Designing a minibinder against an Enterobacterales lipoprotein

A phenylalanine on a beta strand was the most distinctive residue of this site, with polar loops and a second strand nearby. The target was a lipoprotein from Enterobacterales, and the binder was a 94-residue miniprotein. Every structure and outcome here was computed, with nothing measured in a lab.

Target sequence: MKKIFIILTLSILITGCPGGSQAPKTRLTFINGNHICFSINKNDILNYYTIYSSEAHEINIVTGSGYEELKESYPDTCLDIKWKDGYTYVIHYGLNGHKYVHQFDIDKNGKRINLGDL

Starting binder: GKPEEVEEFEEGNFIVRRYKIYKNKKEREKLAKKLAKYISKNLLKDVEKYIIGLEINEEKGEAYFDVYIGKEDAEKEEIEDLLEKILDFFLKNQ

Predicted structure:
């Protein structure tokens, strides 16, 4: 029995999953009711955003950056959005080439309920 | 005055610490922008390391400042020091 062979094989097996979707990273967000900042770090570059809403089995695009890639930094990484009561919102955005997702409900009383960054 | 912690709860993989704010909507919007600038200039490294999210929310006519912290970091002394600096900013901007 040779312990050396076991050590060598373990090194080769650690390859992660490069082909899958990049998991969202935890990020600082700053939300004041209708005001959201995708970043408050001046060195961050906002590449894109798209905001979806859902109601009664229908998913709609609320707003988005469009087809052209953005190169915005704080304070231009902030938006003013009027959230409607009773809707779920999903925000997809790119920051420094990384993809992020932020999801929340607005209940019937206007309360924001964060659903996590999936 | 200095925001008062009124609630701490779990939400998914986060601990949320909720502080009550006693400012009207217009004053809260000004304070939020000042706070963002203050954090961006003075506390950015520490906030990015420990704080998942910062929110100013309104529920039933009451305003709250909510701090989202990862569960693994929630007990660290650095969080208390960081929050104290943020809350002192609120005091200075009354």
């Amino acid at each position: 029995m040779k312990k050396i062979f076991i050590i060598l094989t373990l090194s080769i097996l650690i390859t992660g999953c490069p082909g899958g979707s990049q998991a969202p990273k935890t990020r600082l967000t700053f939300i004041n009711g209708n005001h959201i900042c995708f970043s408050i770090n001046k060195n961050d570059i906002l590449n894109y955003y798209t905001i979806y809403s859902s109601e009664a089995h229908e998913i709609n695009i609320v707003t988005g950056s469009g087809y052209e890639e953005l190169k915005e930094s704080y304070p231009d990484t902030c938006l003013d959005i009027k959230w409607k009561d009773g809707y779920t919102y999903v925000i997809h955005y790119g920051l420094n080439g990384h993809k992020y997702v932020h999801q929340f409900d607005i209940d019937k009383n206007g309360k924001r309920i964060n659903l996590g960054d999936l | 005055g200095k925001p008062e912690e009124v609630e701490e709860f779990e939400e998914g993989n986060f601990i949320v610490r909720r502080y009550k704010i006693y400012k009207n909507k217009k004053e809260r919007e000004k304070l939020a922008k000042k706070l963002a600038k203050y954090i961006s200039k003075n506390l950015l490294k520490d906030v990015e390391k420990y704080i998942i999210g910062l929110e100013i929310n309104e529920e039933k006519g009451e305003a709250y400042f909510d701090v989202y912290i990862g569960k693994e970091d929630a007990e660290k002394e650095e969080i208390e020091d960081l929050l104290e600096k943020i809350l002192d900013f609120f005091l200075k901007n009354q």

Initially, the binder's third strand paired with the target backbone on either side of that residue, Phe30, while its first helix lay across target Phe30, Ile40 and Asn41. Each round mutated the best design so far, and mutations were carried forward only if the variant ranked higher.

Round 1 changed leucine 44 to asparagine and isoleucine 56 to glutamine, and the variant ranked lower. Leu44, on the binder's helix, had rested against target Asn41, while Ile56, on the third strand, touched target Asn32 and made backbone hydrogen bonds with Ile31 and Gly33. The variant had no reliable pose, so lost hydrophobic packing was only a possible cause.

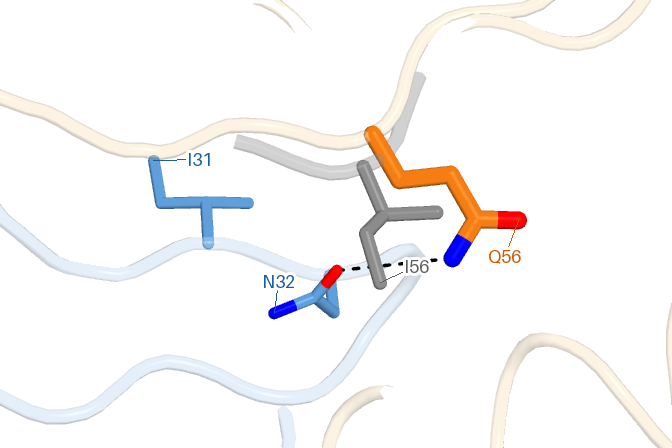
Isoleucine 56 to glutamine, with the old side chain in gray, the new one in orange, and target Ile31 and Asn32 in blue. Here and below, any dashes link polar atoms that lie close in one sampled model; only those that persist from model to model count as bonds in the text.

Round 2 combined glutamate 11 to aspartate, alanine 32 to serine, leucine 35 to tyrosine and isoleucine 56 to proline. The predicted effect was strongly negative. Binder Glu11 had grazed target Asn114, and the helix residues Ala32 and Leu35 had met target Asn32 and Phe30, respectively. Proline lacks an amide hydrogen and may have broken the strand pairing, but no dependable structure emerged to confirm it.

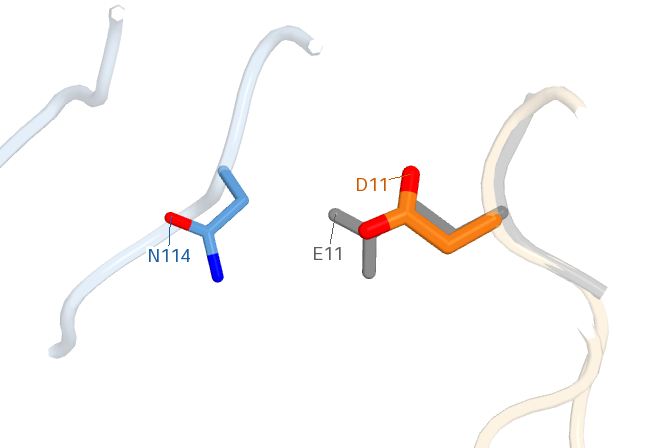
Glutamate 11 to aspartate beside target Asn114, with the variant overlaid on the earlier pose.

In round 3, serine 40 to lysine and isoleucine 56 to tyrosine were predicted to be highly deleterious. Binder Ser40 had sat against target Ile40 and Tyr74, hydrogen bonding to the former's backbone. Larger side chains could have crowded both helix and strand, although the variant's placement was uncertain.

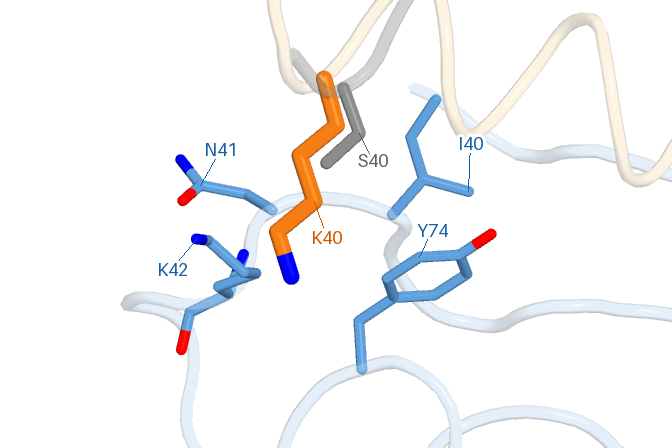
Serine 40 to lysine, overlaid on the earlier pose, with target Ile40, Asn41, Lys42 and Tyr74.

Round 4, alanine 32 to methionine with tyrosine 68 to glutamine, ranked far lower. Tyr68, on the binder's fourth strand, had both packed against and hydrogen bonded to target Asn114. Glutamine may have fallen short of it, or methionine may have been too bulky beside target Asn32. The pose was too doubtful to tell.

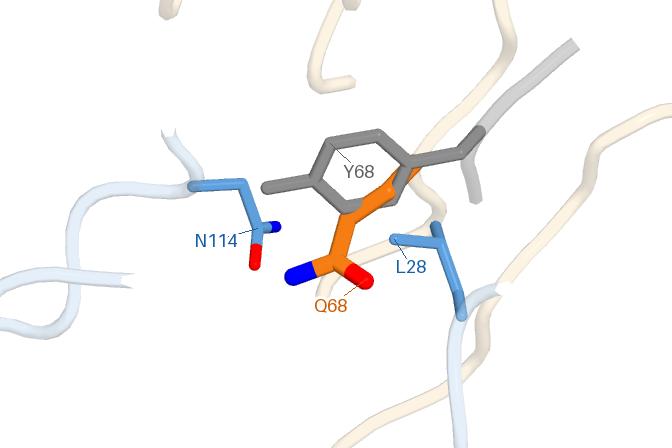
Tyrosine 68 to glutamine, with target Leu28 and Asn114.

Round 5 took glutamate 48 to leucine and leucine 54 to threonine, and the design was predicted to bind much worse. Binder Glu48 had hydrogen bonded from the helix to target Asn41, which a leucine side chain cannot do. Binder Leu54 had covered target Leu28 and Phe30 while pairing with the Thr29 backbone, and threonine offers less nonpolar surface. The new contacts could not be established.

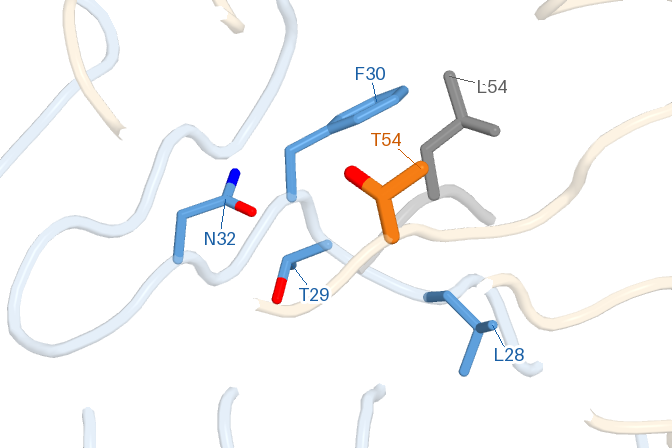
Leucine 54 to threonine among target Leu28, Thr29, Phe30 and Asn32.

Round 6 combined phenylalanine 9 to lysine, serine 40 to asparagine, isoleucine 52 to glutamine and glycine 53 to alanine. The predicted effect was strongly positive, and all four were carried forward. Binder Asn40 now leaned on target Lys42 instead of Ile40 and Tyr74. On the third strand, Gln52 exchanged packing against target Thr26 for a backbone hydrogen bond with Thr29, and Ala53 brushed target Leu28 and Thr29. Binder Ala36 also reached target Ile40, and binder Ile51 reached target Leu28.

Longer strand pairing, perhaps steadied by replacing a flexible glycine, was a plausible explanation, but no mutation was isolated. Binder Lys9 even put a positive charge near target Lys111, so some may have been passengers.

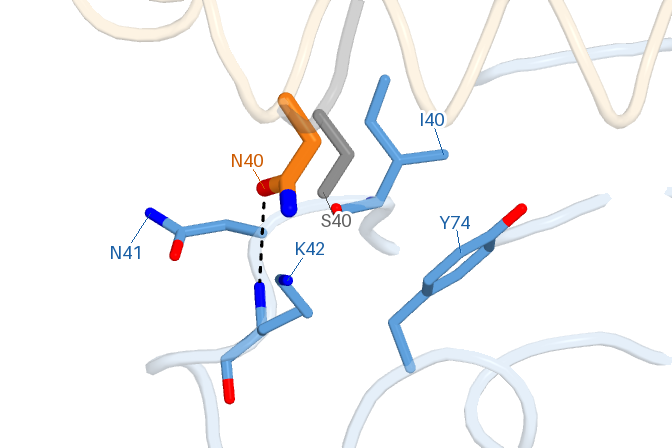
Serine 40 to asparagine, with target Ile40, Asn41, Lys42 and Tyr74.

Round 7 changed glutamate 55 to tryptophan and isoleucine 56 to threonine, and ranked lower than the best design so far. Glu55, on the binder's third strand, had touched target Ile31, formed a salt bridge with Arg112 and hydrogen bonded to Asn114. Tryptophan spread as far as target His102 and Phe104 but made neither polar interaction. Binder Thr56 hydrogen bonded to target Asn32 and Arg112 in place of the old strand pairing, and the binder shifted, losing helix contacts with target Phe30 and Ile40. The broader packing apparently did not repay those losses.

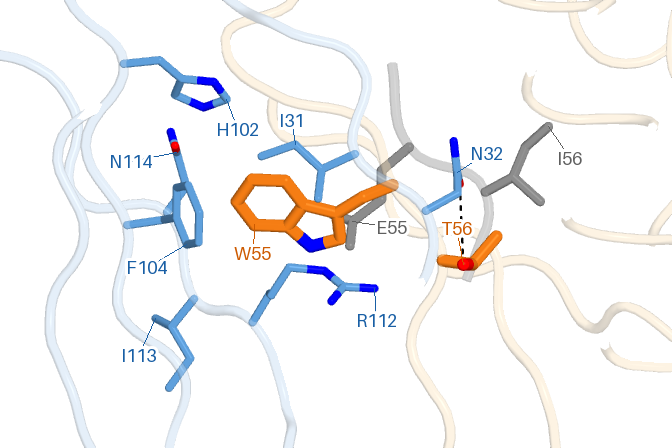
Glutamate 55 to tryptophan and isoleucine 56 to threonine, with target Ile31, Asn32, His102, Phe104, Arg112 and Asn114.

In round 8, phenylalanine 14 to alanine, alanine 36 to phenylalanine, glutamate 48 to threonine and glutamate 55 to tryptophan were together predicted to be very deleterious. Phe14, on the binder's second strand, had covered target Leu115 and Gly116, and binder Ala36 had fitted against target Phe30 and Ile40. The glutamates had formed salt bridges with target Arg27 and Arg112. Removing those charges was one likely cost, though no trustworthy pose resulted.

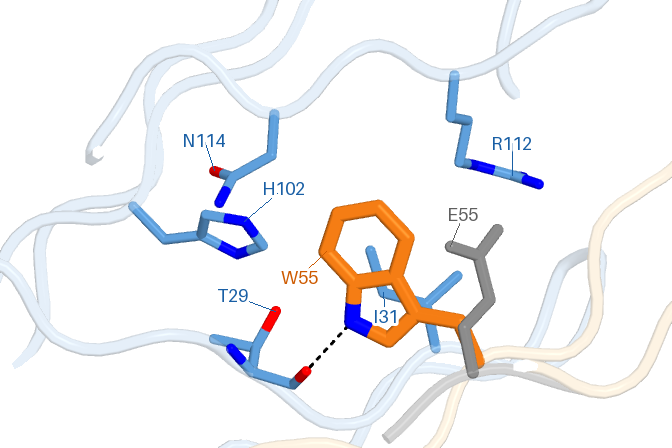
Glutamate 55 to tryptophan near target Ile31, His102, Arg112 and Asn114.

Round 9 made leucine 44 to lysine, glutamate 48 to aspartate, isoleucine 51 to leucine and glutamine 52 to histidine, and ranked far lower. The binder moved, and neither Lys44 nor Asp48 held on to target Asn41. Aspartate kept the charge but lost the bridge to target Arg27, suggesting that reach mattered. Binder Leu51 and His52 only skimmed target Thr26 and its surroundings, giving up the Leu28 packing and Thr29 pairing.

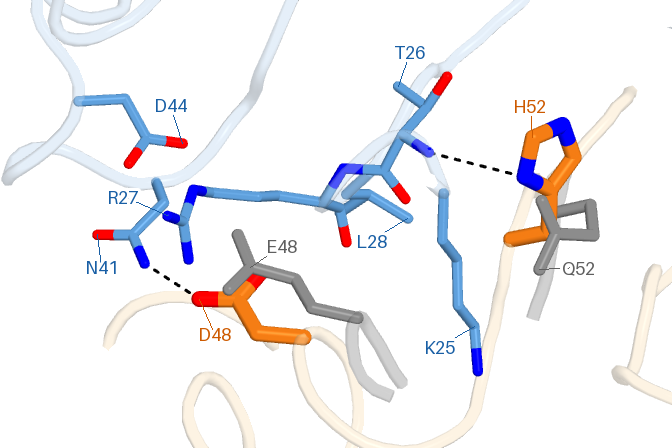
Glutamine 52 to histidine and glutamate 48 to aspartate, with target Lys25, Thr26, Arg27, Leu28, Asn41 and Asp44.

Round 10 brought valine 16 to isoleucine, alanine 36 to leucine, alanine 53 to asparagine and glutamate 55 to glutamine, with a large negative predicted effect. Binder Val16 had made no lasting target contact. The other mutations added bulk by target Phe30, polarity by Leu28 and a neutral group opposite Arg112. Any could have hurt, and the variant could not be placed reliably.

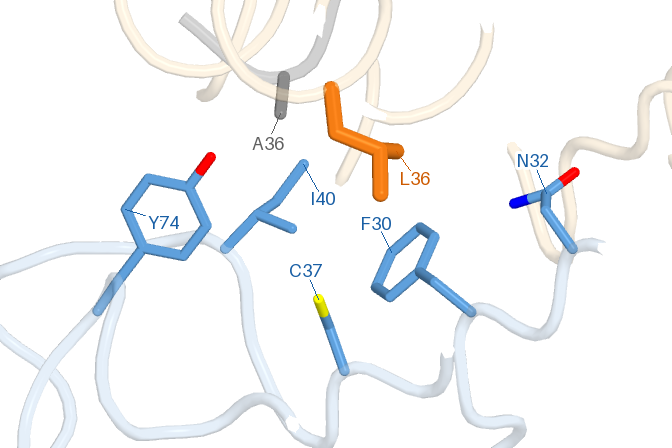
Alanine 36 to leucine, with target Phe30, Cys37, Ile40 and Tyr74.

Round 11 paired arginine 28 to aspartate with alanine 36 to leucine and was predicted to bind much worse. Binder Asp28 lost arginine's faint touch on target Asn32. Binder Leu36 kept target Phe30 and Ile40 and added Cys37, but the pose changed, pulling binder Leu35 off target Phe30 and binder Phe14 off target Gly116. The larger side chain may have wedged the helix out of position.

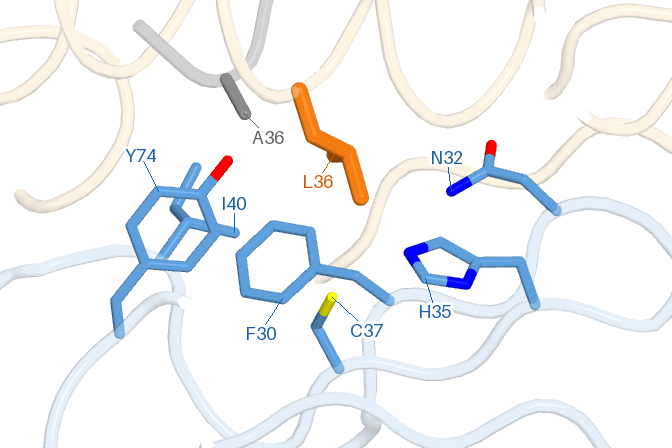
Alanine 36 to leucine among target Phe30, His35, Cys37, Ile40 and Tyr74.

In round 12, alanine 32 to methionine with glutamate 59 to glutamine ranked far lower. Binder Met32 kept target Phe30 but lost Asn32, and binder Ile56 lost its backbone bond to target Gly33. On the third strand, Gln59 still lay against target Lys111, without the salt bridge. Either frayed pairing or the missing charge could have been responsible.

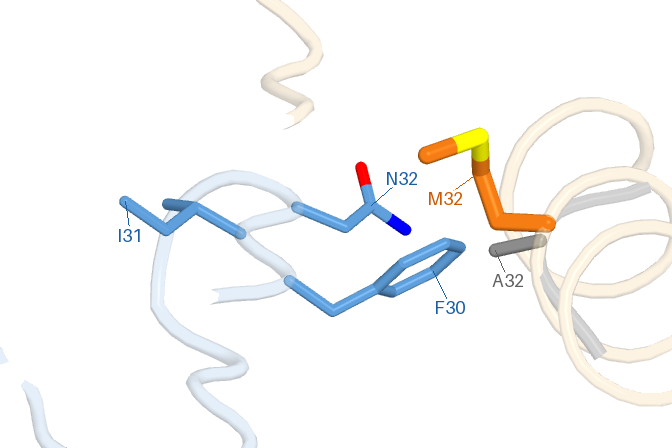
Alanine 32 to methionine beside target Phe30, Ile31 and Asn32.

Round 13 combined lysine 9 to glycine, phenylalanine 14 to serine, glutamate 48 to glutamine and isoleucine 56 to tyrosine, and was predicted to be strongly deleterious. It removed a like charge near target Lys111, but also the ring over Leu115 and Gly116 and the charge facing Arg27, while adding bulk by Asn32. Without a credible pose, the cause stayed open.

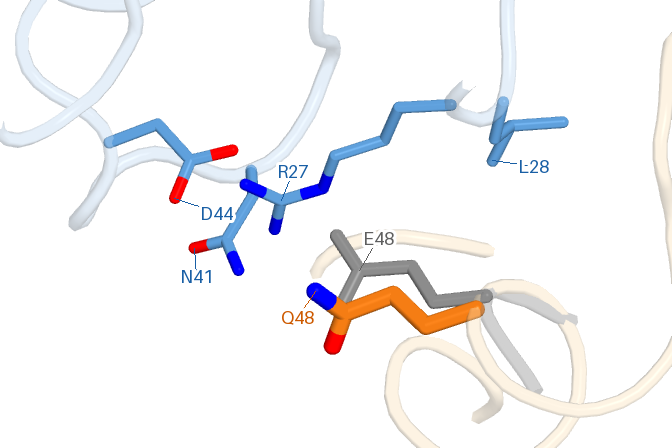
Glutamate 48 to glutamine, overlaid on the earlier pose, with target Arg27, Leu28, Asn41 and Asp44.

Round 14 changed glutamate 29 to lysine and leucine 35 to phenylalanine, and the predicted effect was sharply negative. Like their predecessors on the helix, Lys29 grazed target Asn32 and Phe35 met target Phe30. Binder Ala36 gained target Tyr74, while binder Ala32 lost target Asn32. These small differences did not explain so large a drop.

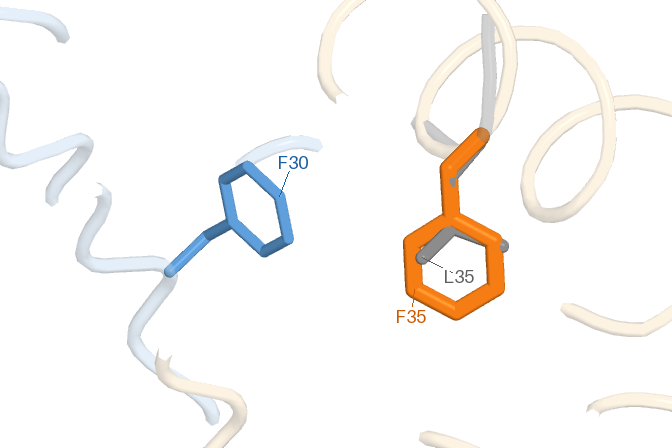
Leucine 35 to phenylalanine beside target Phe30.

Round 15 changed valine 47 to tryptophan and alanine 53 to methionine, and the variant ranked higher, so both were kept. Binder Trp47 had no stable target contact, whereas valine had touched target Leu28. Binder Met53 now stretched across target Leu28, His102 and Asn114. Its flexible, nonpolar chain plausibly filled space that alanine left empty, though it was not tested alone. Binder Gln52 and Glu72 also engaged target Lys25, and binder Ala36 gained target Tyr74, while helix residues Ala32, Leu35 and Ile39 lost packing on target Asn32, Phe30 and Ile40, respectively.

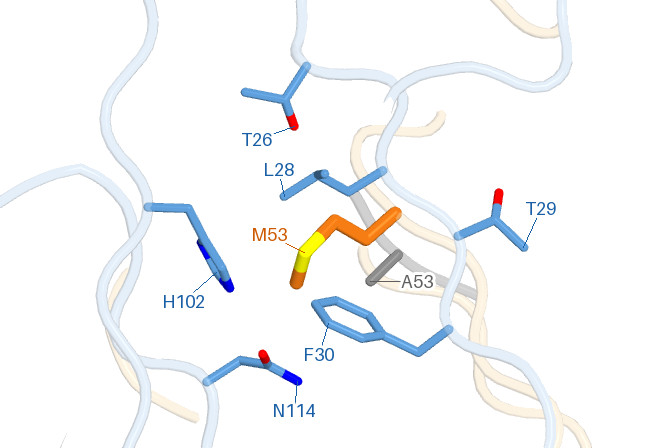
Alanine 53 to methionine, with target Leu28, Thr29, Phe30, His102 and Asn114.

In round 16, glutamate 29 to leucine, leucine 44 to threonine, leucine 54 to serine and glutamate 55 to phenylalanine gave a design predicted to bind much worse. In the best design so far, binder Leu54 paired with the backbone of target Leu28 and Phe30. Serine, a weaker strand former, lost those bonds as the binder shifted. Binder Phe55 kept target Phe30 but lost the polar links to Arg112 and Asn114, and binder Thr44 left target Asn41. New contacts, including binder Leu29 on target His35, seemingly could not compensate.

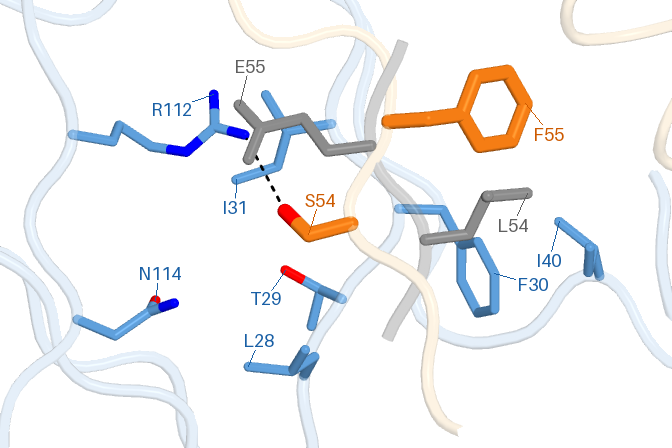
Glutamate 55 to phenylalanine and leucine 54 to serine, with target Leu28, Thr29, Phe30, Arg112 and Asn114.

Round 17 made alanine 36 to tyrosine, isoleucine 39 to methionine, methionine 53 to tyrosine and glutamate 55 to tryptophan, and ranked far lower. Binder Tyr36 added target Phe30 and Cys37, and binder Met39 settled on target Ile40. Binder Tyr53 left target Leu28 and hydrogen bonded to His102 and the Asp117 backbone, while binder Trp55 packed widely without the salt bridge. The pose moved, and binder Asn40 and Tyr68 lost their hydrogen bonds to target Lys42 and Asn114. The added bulk probably displaced these polar anchors.

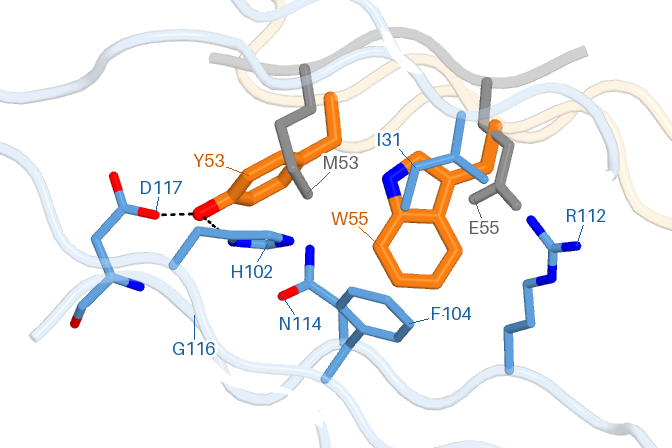
Methionine 53 to tyrosine and glutamate 55 to tryptophan, with target Ile31, His102, Phe104, Arg112, Asn114 and Asp117.

The best design overall came from round 15 and ranked far higher than the start, with a confidently predicted interface. It carried phenylalanine 9 to lysine, serine 40 to asparagine, valine 47 to tryptophan, isoleucine 52 to glutamine and glycine 53 to methionine.

Final binder: GKPEEVEEKEEGNFIVRRYKIYKNKKEREKLAKKLAKYINKNLLKDWEKYIQMLEINEEKGEAYFDVYIGKEDAEKEEIEDLLEKILDFFLKNQ

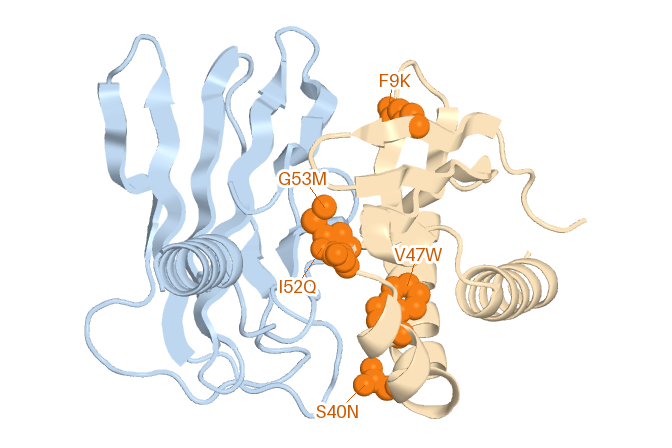
The whole final complex, with the target in pale blue, the binder in pale orange and side chains that differ from the start as orange spheres.

The predictions favored a binder strand paired with the target backbone around Phe30, with hydrophobic strand formers at binder Leu54 and Ile56 and a flexible, nonpolar Met53 reaching target Leu28 and His102. Around this core, they favored glutamates at binder positions 48, 55 and 59, facing target Arg27, Arg112 and Lys111. The binder's helix did best with small Ala32 and Ala36, polar Asn40 bonding to the backbone of target Ile40 and Lys42, and Leu44 against target Asn41. Aromatic binder residues Phe14 and Tyr68 covered target Gly116 and Asn114.

The predictions disfavored enlarging those helix alanines, shortening or neutralizing the glutamates, and putting polar residues or proline at binder positions 54 and 56. Because mutations always came in groups, these preferences were inferences, but variants that bought extra packing at the cost of strand pairing or salt bridges consistently ranked lower.